The starting design is an antibody Fv directed at the bacterial addiction module toxin RelE.

Target sequence: MAYRLRFSPAVNKQIRKLDRPVAARIKRYLMNLDLTNPRSSGKPLAGDGGFWRYRAGDYRILATISDEEIIVLVVAISHRRQVYRQK

Starting design: VH: QVQLQQSGPRLVRPSQTLSLTCAISGDTSGIKKAFWSWIRQSPSRGLEWLGRTNLVPGGFDDYAVSVKSRITVNPDTSRNQFTLQLNSVTPEDTALYYCAREHLSRSRGVFYFDYWGQGTLVTVSS VL: QSALTQPASVSGSPGQSITISCTGTSSDVEDLNYVSWYQQHPDKAPKVLLYELNKRPSGVSSRFSGSKSGNTASLTISGLQAEDQADYHCSSLVAVNHHVFGGGTKLTVL

Computed backbone of the complex, before any changes:
Amino acid sequence: MAYRLRFSPAVNKQIRKLDRPVAARIKRYLMNLDLTNPRSSGKPLAGDGGFWRYRAGDYRILATISDEEIIVLVVAISHRRQVYRQK
Amino acid sequence: QVQLQQSGPRLVRPSQTLSLTCAISGDTSGIKKAFWSWIRQSPSRGLEWLGRTNLVPGGFDDYAVSVKSRITVNPDTSRNQFTLQLNSVTPEDTALYYCAREHLSRSRGVFYFDYWGQGTLVTVSS
Amino acid sequence: QSALTQPASVSGSPGQSITISCTGTSSDVEDLNYVSWYQQHPDKAPKVLLYELNKRPSGVSSRFSGSKSGNTASLTISGLQAEDQADYHCSSLVAVNHHVFGGGTKLTVL
């Protein structure tokens, strides 16, 4: 059974504000996930029932995986390294 | 039920670092399914979100723009605690500081604050 | 300049209904479906009343309801009771999962 991929409102806003090539890379990565087995890539951030983390280039993607609702919900995107000079 | 217990000094001198600790107890089974935030309250600015951690080193920590250059929120996963460090304080940092759990709503993936600590009034003065 | 504006105070008599407004003043607050409401009694921490505009957590009375129209979200308290006298804060998510709060509204029960 394939999981549905959903984005939180905050992630939708983040994606609209990213440079086009970066947004395309993230979207392509997510669309290529094996949604019949969403845990086949990425890693748990912490034990059972916690957040799941994926990586697309220099970006980390935070998600929750609900086996009850059969949903992968993306809730945050973060750059792997912060640039302190970025304002 | 989750309980948040705050501790730390209540008087800090200007230019020093404000440091507060929040200890999480009760039902900790979902502690890593949430973000954990610091929020402060003052008469002039009301409630002001400062930053968050997801209780994992190198996780998805984030900070309000207004304090980003001075703030760190550090997890201590082994003790189910997290700390606020706010550097170079001024009297404008005088406020009632709260820690809170930032819970994820299942319907839309939107966070809100469902459990709060008791509050710590921190005064910044000479 | 808060992105969310609330009236400083409202008042009502027991048994009446009152409404507290929360108006978005910036493009960052485009969709008020993310609004949460918090009740704060004197010397107490805030307590969540509503999330996602109109959803009540378990244990919150059905006397509290939420709605929106245009750029304004509203908290309605029906059957006003003396213990409803408190401060009320609205909150929304802005870009990149940051939180913003309104300035707060003091409710006086006459």

All structures and outcomes here are computed, and none has been confirmed by experiment. Binder residues carry H: or L: for the heavy or light chain and are numbered sequentially along each; residues without a prefix are the target's.

The heavy chain lies across the target's strands and nearby loops, with H:Phe35 against Phe51 and Leu62, H:Phe60 over the area around Arg60, and H:Leu104 on Val75. The light chain meets a helix at Pro9, Lys13 and Gln14.

In CDR-H2, H:Phe60 touches Leu45, Arg53, Arg60, Ile61, Leu62, Ala76 and Ser78, while L:Glu30 has no steady partner. Is proline in place of H:Phe60, with tryptophan in place of L:Glu30, neutral for binding?

Result: Yes, it is predicted to be about neutral, and the starting design stays. The binder sits differently, however: H:Pro60 meets Arg4, Arg6 and Ile71, and L:Trp30 meets Phe7 and Lys27. The tie therefore says little about what the original site needs.

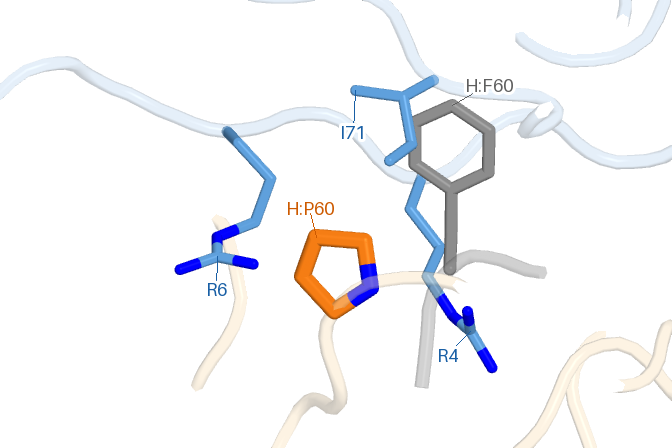
Proline in place of H:Phe60 near Arg4, Arg6 and Ile71, with the old binder laid onto the new pose (old side chain gray, new one orange, target residues blue). In every panel, a dashed line is a polar contact in that particular model; a bond that most other predictions lack is treated as absent in the text.

Assuming a variant were built with just leucine in place of H:Phe60, the ring covering Arg60 and Leu62, would it beat the starting design?

Result: Probably not; it is predicted to fall far short. No reliable binding arrangement emerges. Leucine is hydrophobic too, but may lack the breadth to cover this patch.

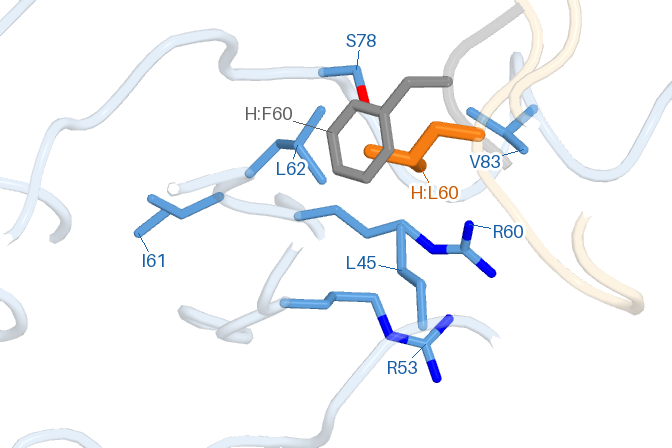
Leucine in place of H:Phe60, with Leu45, Arg60, Leu62 and Ser78.

In CDR-L3, L:His98 makes no lasting contact with the target. Would you estimate that lysine in place of L:His98 improves, impairs or maintains binding?

Result: It likely improves predicted binding, and this becomes the best design so far. The lysine finds no steady partner either, so its own contacts do not explain the gain. Elsewhere, H:Phe111 reaches Val75, L:Ala95 reaches Lys17, and L:Leu93 gains a backbone hydrogen bond with Lys13.

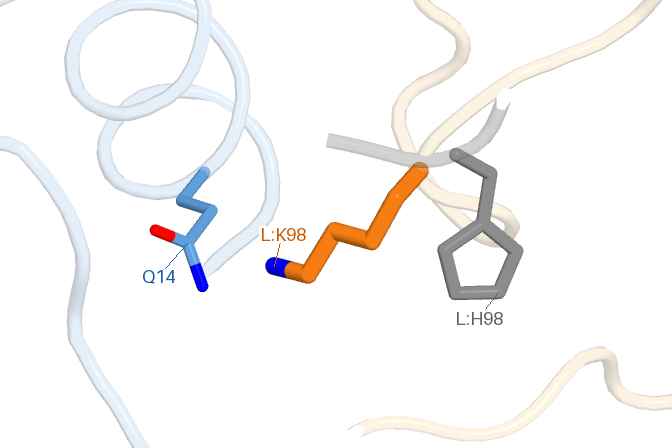
Lysine in place of L:His98, with Gln14.

H:Lys32 rests against Ala46, and H:Leu104 against Val75. Does binding rise with glycine in place of H:Lys32 and tyrosine in place of H:Leu104?

Result: No, predicted binding falls sharply, and the variant cannot be placed on the target with confidence. Tyrosine may crowd the strand surface, or glycine may loosen CDR-H1; this pair cannot separate the two.

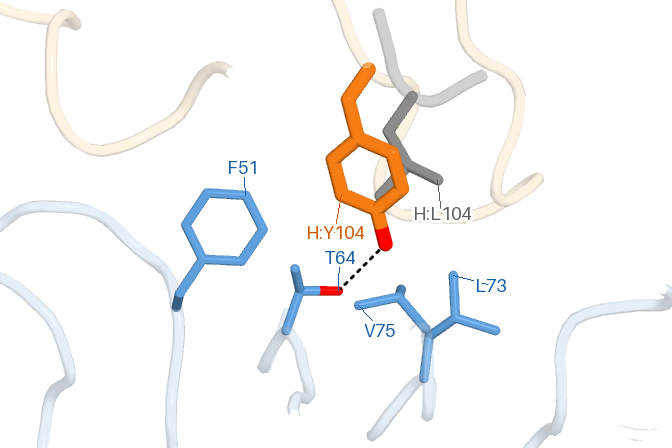
Tyrosine in place of H:Leu104, with Phe51, Thr64, Leu73 and Val75.

The neighbours of H:Phe60 include the positive Arg53 and Arg60 as well as Leu45 and Leu62. Would glutamate in place of H:Phe60 hurt the binder's grip?

Result: Yes, it is expected to weaken binding greatly, and no dependable pose appears. The nearby arginines apparently cannot make up for losing the ring and setting a charge against hydrophobic residues.

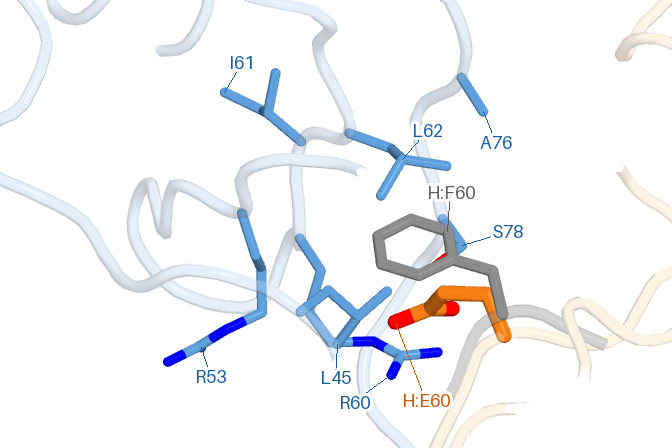
Glutamate in place of H:Phe60, laid onto the earlier design's pose, with Leu45, Arg53, Arg60 and Leu62.

L:Leu93 shares a backbone hydrogen bond with Lys13. Is glutamate in place of L:Leu93 bad news for binding?

Result: No, it is good news: predicted binding rises greatly, and the swap is carried forward. The pose shifts, with L:Glu93 keeping the hydrogen bond and touching Ala10, and L:Ala95 adding Lys13 and Gln14. H:Phe35 leaves Phe51, and H:Arg106 loses a salt bridge with Glu68. An acid plausibly suits this positively charged helix, although the glutamate forms no salt bridge itself.

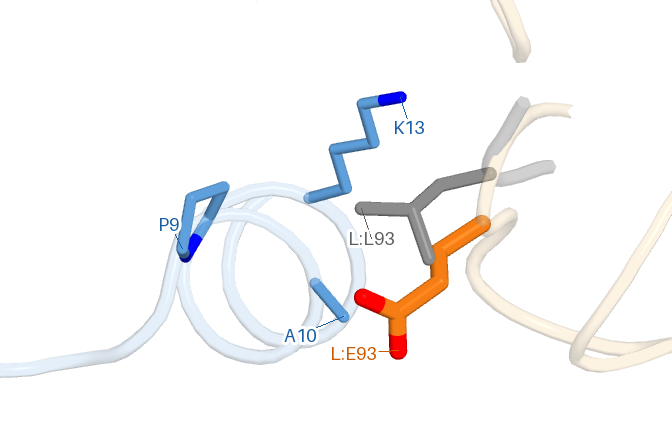
Glutamate in place of L:Leu93, with Pro9, Ala10 and Lys13.

H:Lys32 still lies against Ala46. Is glycine in place of H:Lys32, on its own, a neutral change?

Result: Yes, it is predicted to be roughly neutral, and it is not kept. The glycine only grazes Phe51. This points to H:Tyr104 as the likelier cause of the earlier drop, though the surrounding design has since changed.

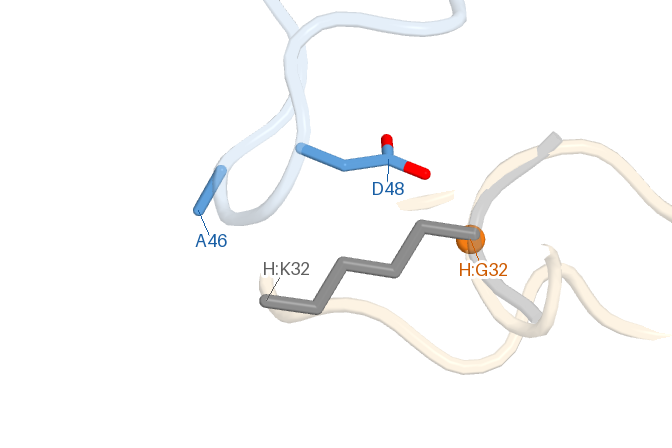
Glycine in place of H:Lys32, with Ala46 and Asp48.

H:Lys33 lies on Gly49 and Gly50, while L:Lys98 now brushes Gln14 and Ile77. If built, would a variant with glutamine in place of H:Lys33 and glutamate in place of L:Lys98 beat the best design so far?

Result: Probably not; its computed binding is far weaker. H:Gln33 hydrogen-bonds to the Gly49 backbone, L:Glu98 has no stable contact, and L:Glu93 loses its bond with Lys13. Reversing the charge may unsettle CDR-L3, but either swap could be responsible.

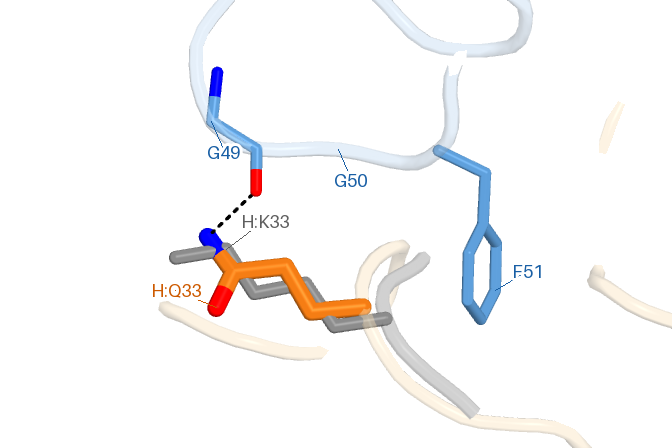
Glutamine in place of H:Lys33, with Gly49, Gly50 and Phe51.

H:Phe60 continues to span Leu45, Arg60, Leu62 and their neighbours. Do you expect threonine in place of H:Phe60 to improve, impair or maintain binding?

Result: It likely impairs binding, by a large predicted margin. Threonine reaches only Ser78 and seems too small for the patch. New contacts from H:Arg106 and L:Asp31 do not compensate.

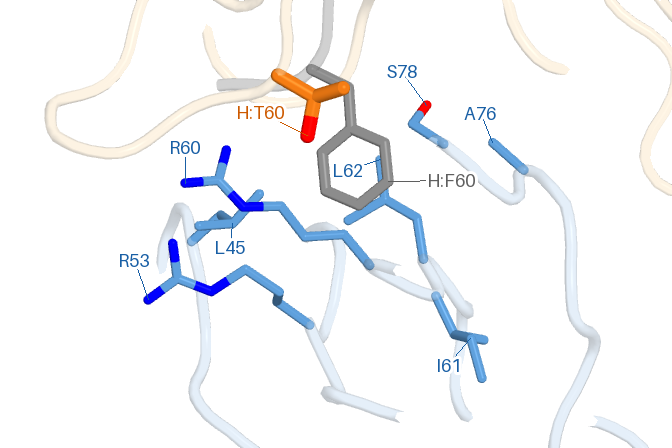
Threonine in place of H:Phe60, with Leu45, Arg60, Leu62 and Ser78.

H:Lys33 contacts Gly49 and Gly50, and H:Asn54 contacts Leu45. Does binding rise with leucine in place of both H:Lys33 and H:Asn54?

Result: Yes, modelled binding rises, and both swaps join the best design so far. H:Leu33 sits on Gly50, and H:Leu54 nestles against Phe51 and Leu62. Arg60 trades its backbone hydrogen bonds with H:Gly58 and H:Gly59 for one with H:Asp61, plus a salt bridge. Better hydrophobic cover is a plausible cause, though neither leucine is tested alone.

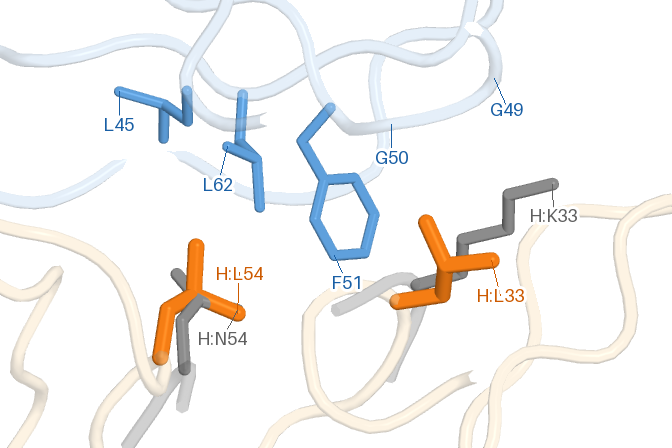
Leucines in place of H:Lys33 and H:Asn54, with Leu45, Gly49, Gly50, Phe51 and Leu62.

In CDR-H3, H:Arg106 hydrogen-bonds to the Gly49 backbone and H:Phe111 leans on Val75. Would methionine in place of H:Arg106 and valine in place of H:Phe111 hurt the grip?

Result: Yes, the predicted grip is much weaker. H:Met106 touches Thr64, H:Val111 makes no steady contact, and H:Asp61 lets go of Arg60. The lost hydrogen bond, the lost ring or both may be to blame.

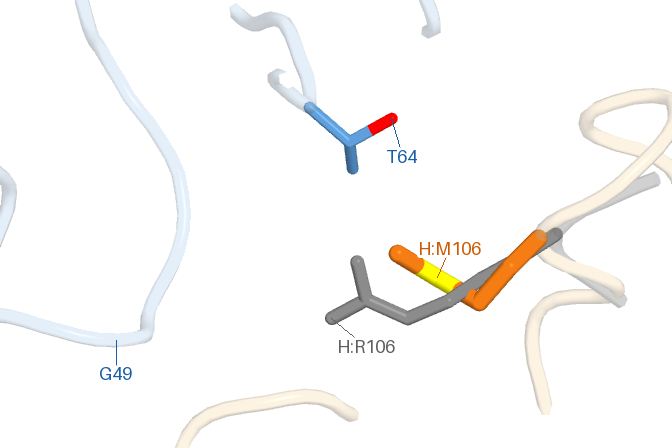
Methionine in place of H:Arg106, with Gly49 and Thr64.

H:Leu33 touches Gly50, and L:Ser27 hydrogen-bonds to Lys17. Is asparagine in place of H:Leu33, with aspartate in place of L:Ser27, bad news for binding?

Result: No, the prediction is about neutral, and neither swap is kept. H:Asn33 skims the loop around Gly50, while L:Asp27 forms a salt bridge with Lys17. Both positions may be tolerant, or a gain may cancel a loss.

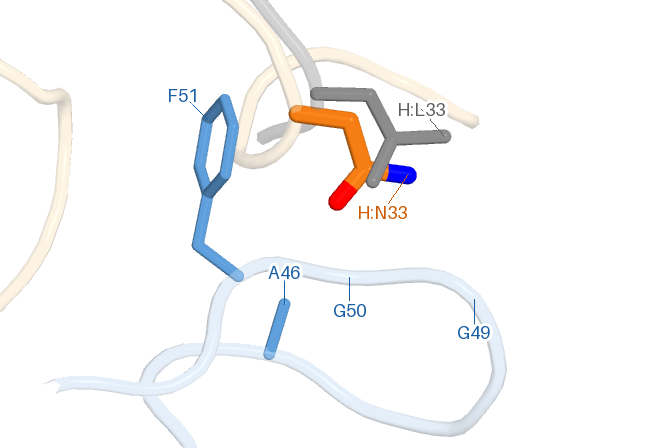
Asparagine in place of H:Leu33, with Ala46, Gly49, Gly50 and Phe51.

L:Ala95 fits against Lys13, Gln14 and Lys17. Is histidine in place of L:Ala95 neutral as far as binding goes?

Result: Yes, computed binding is about level, so alanine stays. Histidine keeps Gln14 and Lys17 but not Lys13, and L:Asp28 loses its salt bridge with Lys17. There seems to be room for a larger side chain, but no reward.

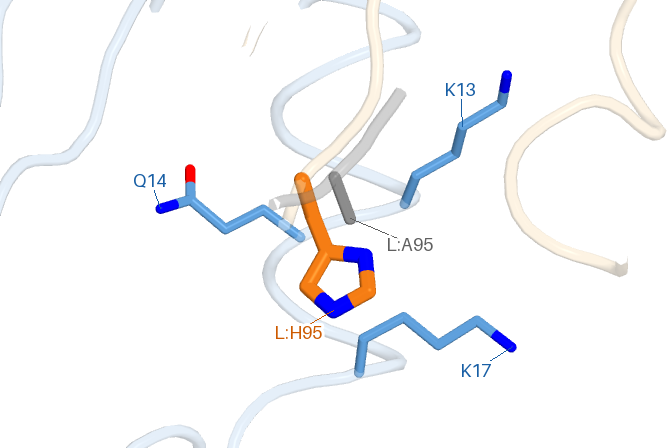
Histidine in place of L:Ala95, with Lys13, Gln14 and Lys17.

L:Glu30 now forms a salt bridge with Arg16. Would a variant built with aspartate in place of L:Glu30 beat the best design so far?

Result: Probably not; they are predicted to be about even, and glutamate stays. The shorter acid hardly reaches Arg16, suggesting that this bridge contributes little.

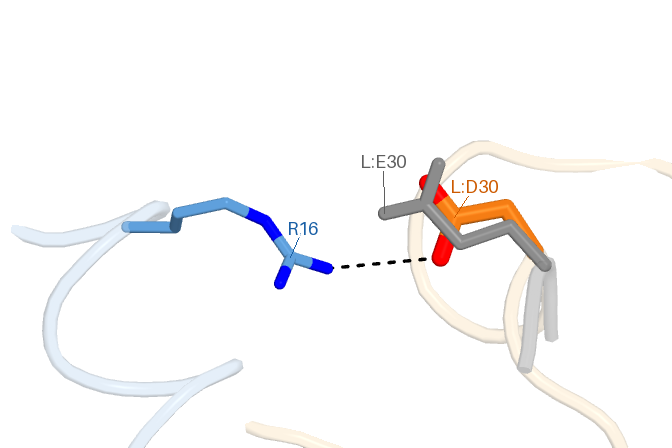
Aspartate in place of L:Glu30, with Arg16.

H:Phe111 presses on Val75, while L:Ser92 only grazes Lys13. Does binding rise with leucine in place of H:Phe111 and glycine in place of L:Ser92?

Result: No, it is predicted to fall steeply. Neither new residue holds a contact, H:Phe35 leaves Leu62, and H:Asp61 leaves Arg60. Both variants that shrink H:Phe111 fare badly, which suggests the ring matters, although each carries a second swap.

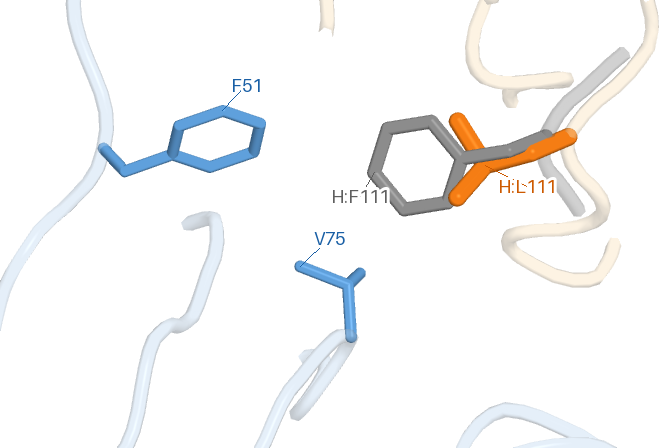
Leucine in place of H:Phe111, with Phe51 and Val75.

H:Phe60 covers Arg60, Leu62, Ala76 and Ser78, and H:Arg106 bonds to the Gly49 backbone. Would leucine in place of H:Phe60 and tryptophan in place of H:Arg106 hurt the binder's hold?

Result: Yes, expected binding weakens greatly. The pose shifts and H:Trp106 lies against Thr64, Ser66 and Leu73, but H:Leu60 scarcely reaches Ser78, H:Leu54 leaves Leu62, and H:Asp61 leaves Arg60. Since H:Leu60 also fares poorly alone, it is the likelier cause.

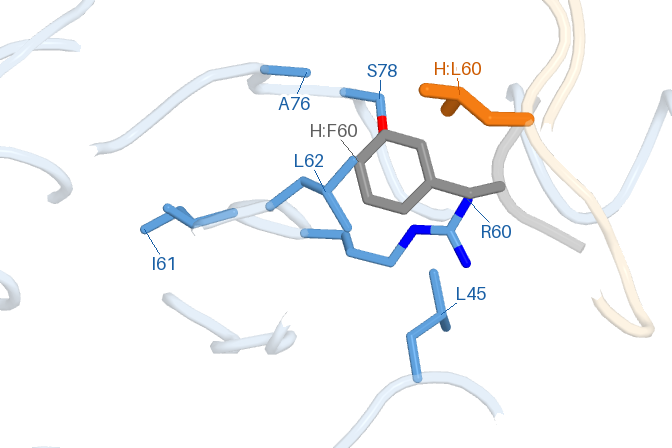
Leucine in place of H:Phe60, with Arg60, Leu62, Ala76 and Ser78.

The best design overall has lysine in place of L:His98, glutamate in place of L:Leu93, and leucines in place of H:Lys33 and H:Asn54. It is predicted to bind far better than the start, with a confidently modelled interface.

Final design: VH: QVQLQQSGPRLVRPSQTLSLTCAISGDTSGIKLAFWSWIRQSPSRGLEWLGRTLLVPGGFDDYAVSVKSRITVNPDTSRNQFTLQLNSVTPEDTALYYCAREHLSRSRGVFYFDYWGQGTLVTVSS VL: QSALTQPASVSGSPGQSITISCTGTSSDVEDLNYVSWYQQHPDKAPKVLLYELNKRPSGVSSRFSGSKSGNTASLTISGLQAEDQADYHCSSEVAVNKHVFGGGTKLTVL

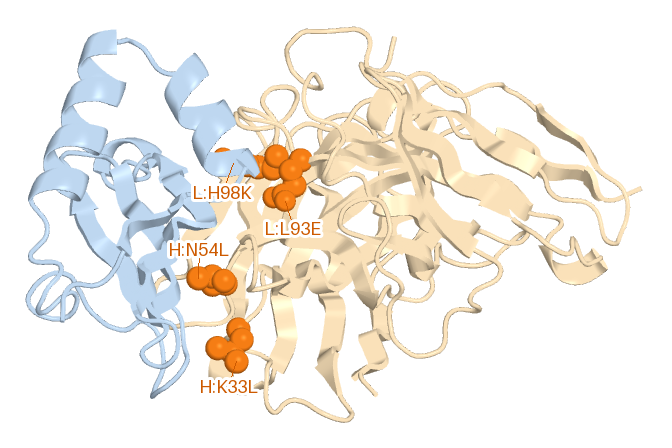
The whole final complex, with the target pale blue, the binder pale orange and the side chains that differ from the start as orange spheres.

The predictions favor a binder that covers RelE's strands with hydrophobic side chains: phenylalanine at H:60 over Arg60, Leu62, Ala76 and Ser78, probably another at H:111 on Val75, and leucine at H:54 on Phe51 and Leu62, tested together with leucine at H:33. Near the basic helix, they favor glutamate at L:93, along with lysine at L:98, whose benefit appears indirect. H:32, L:30 and L:95 tolerate the single swaps tried.

In this pose, the predictions argue most clearly against leucine, threonine or glutamate at H:60. On the weaker evidence of paired swaps, they also argue against shrinking H:Phe111, placing tyrosine at H:104, or combining glutamine at H:33 with glutamate at L:98.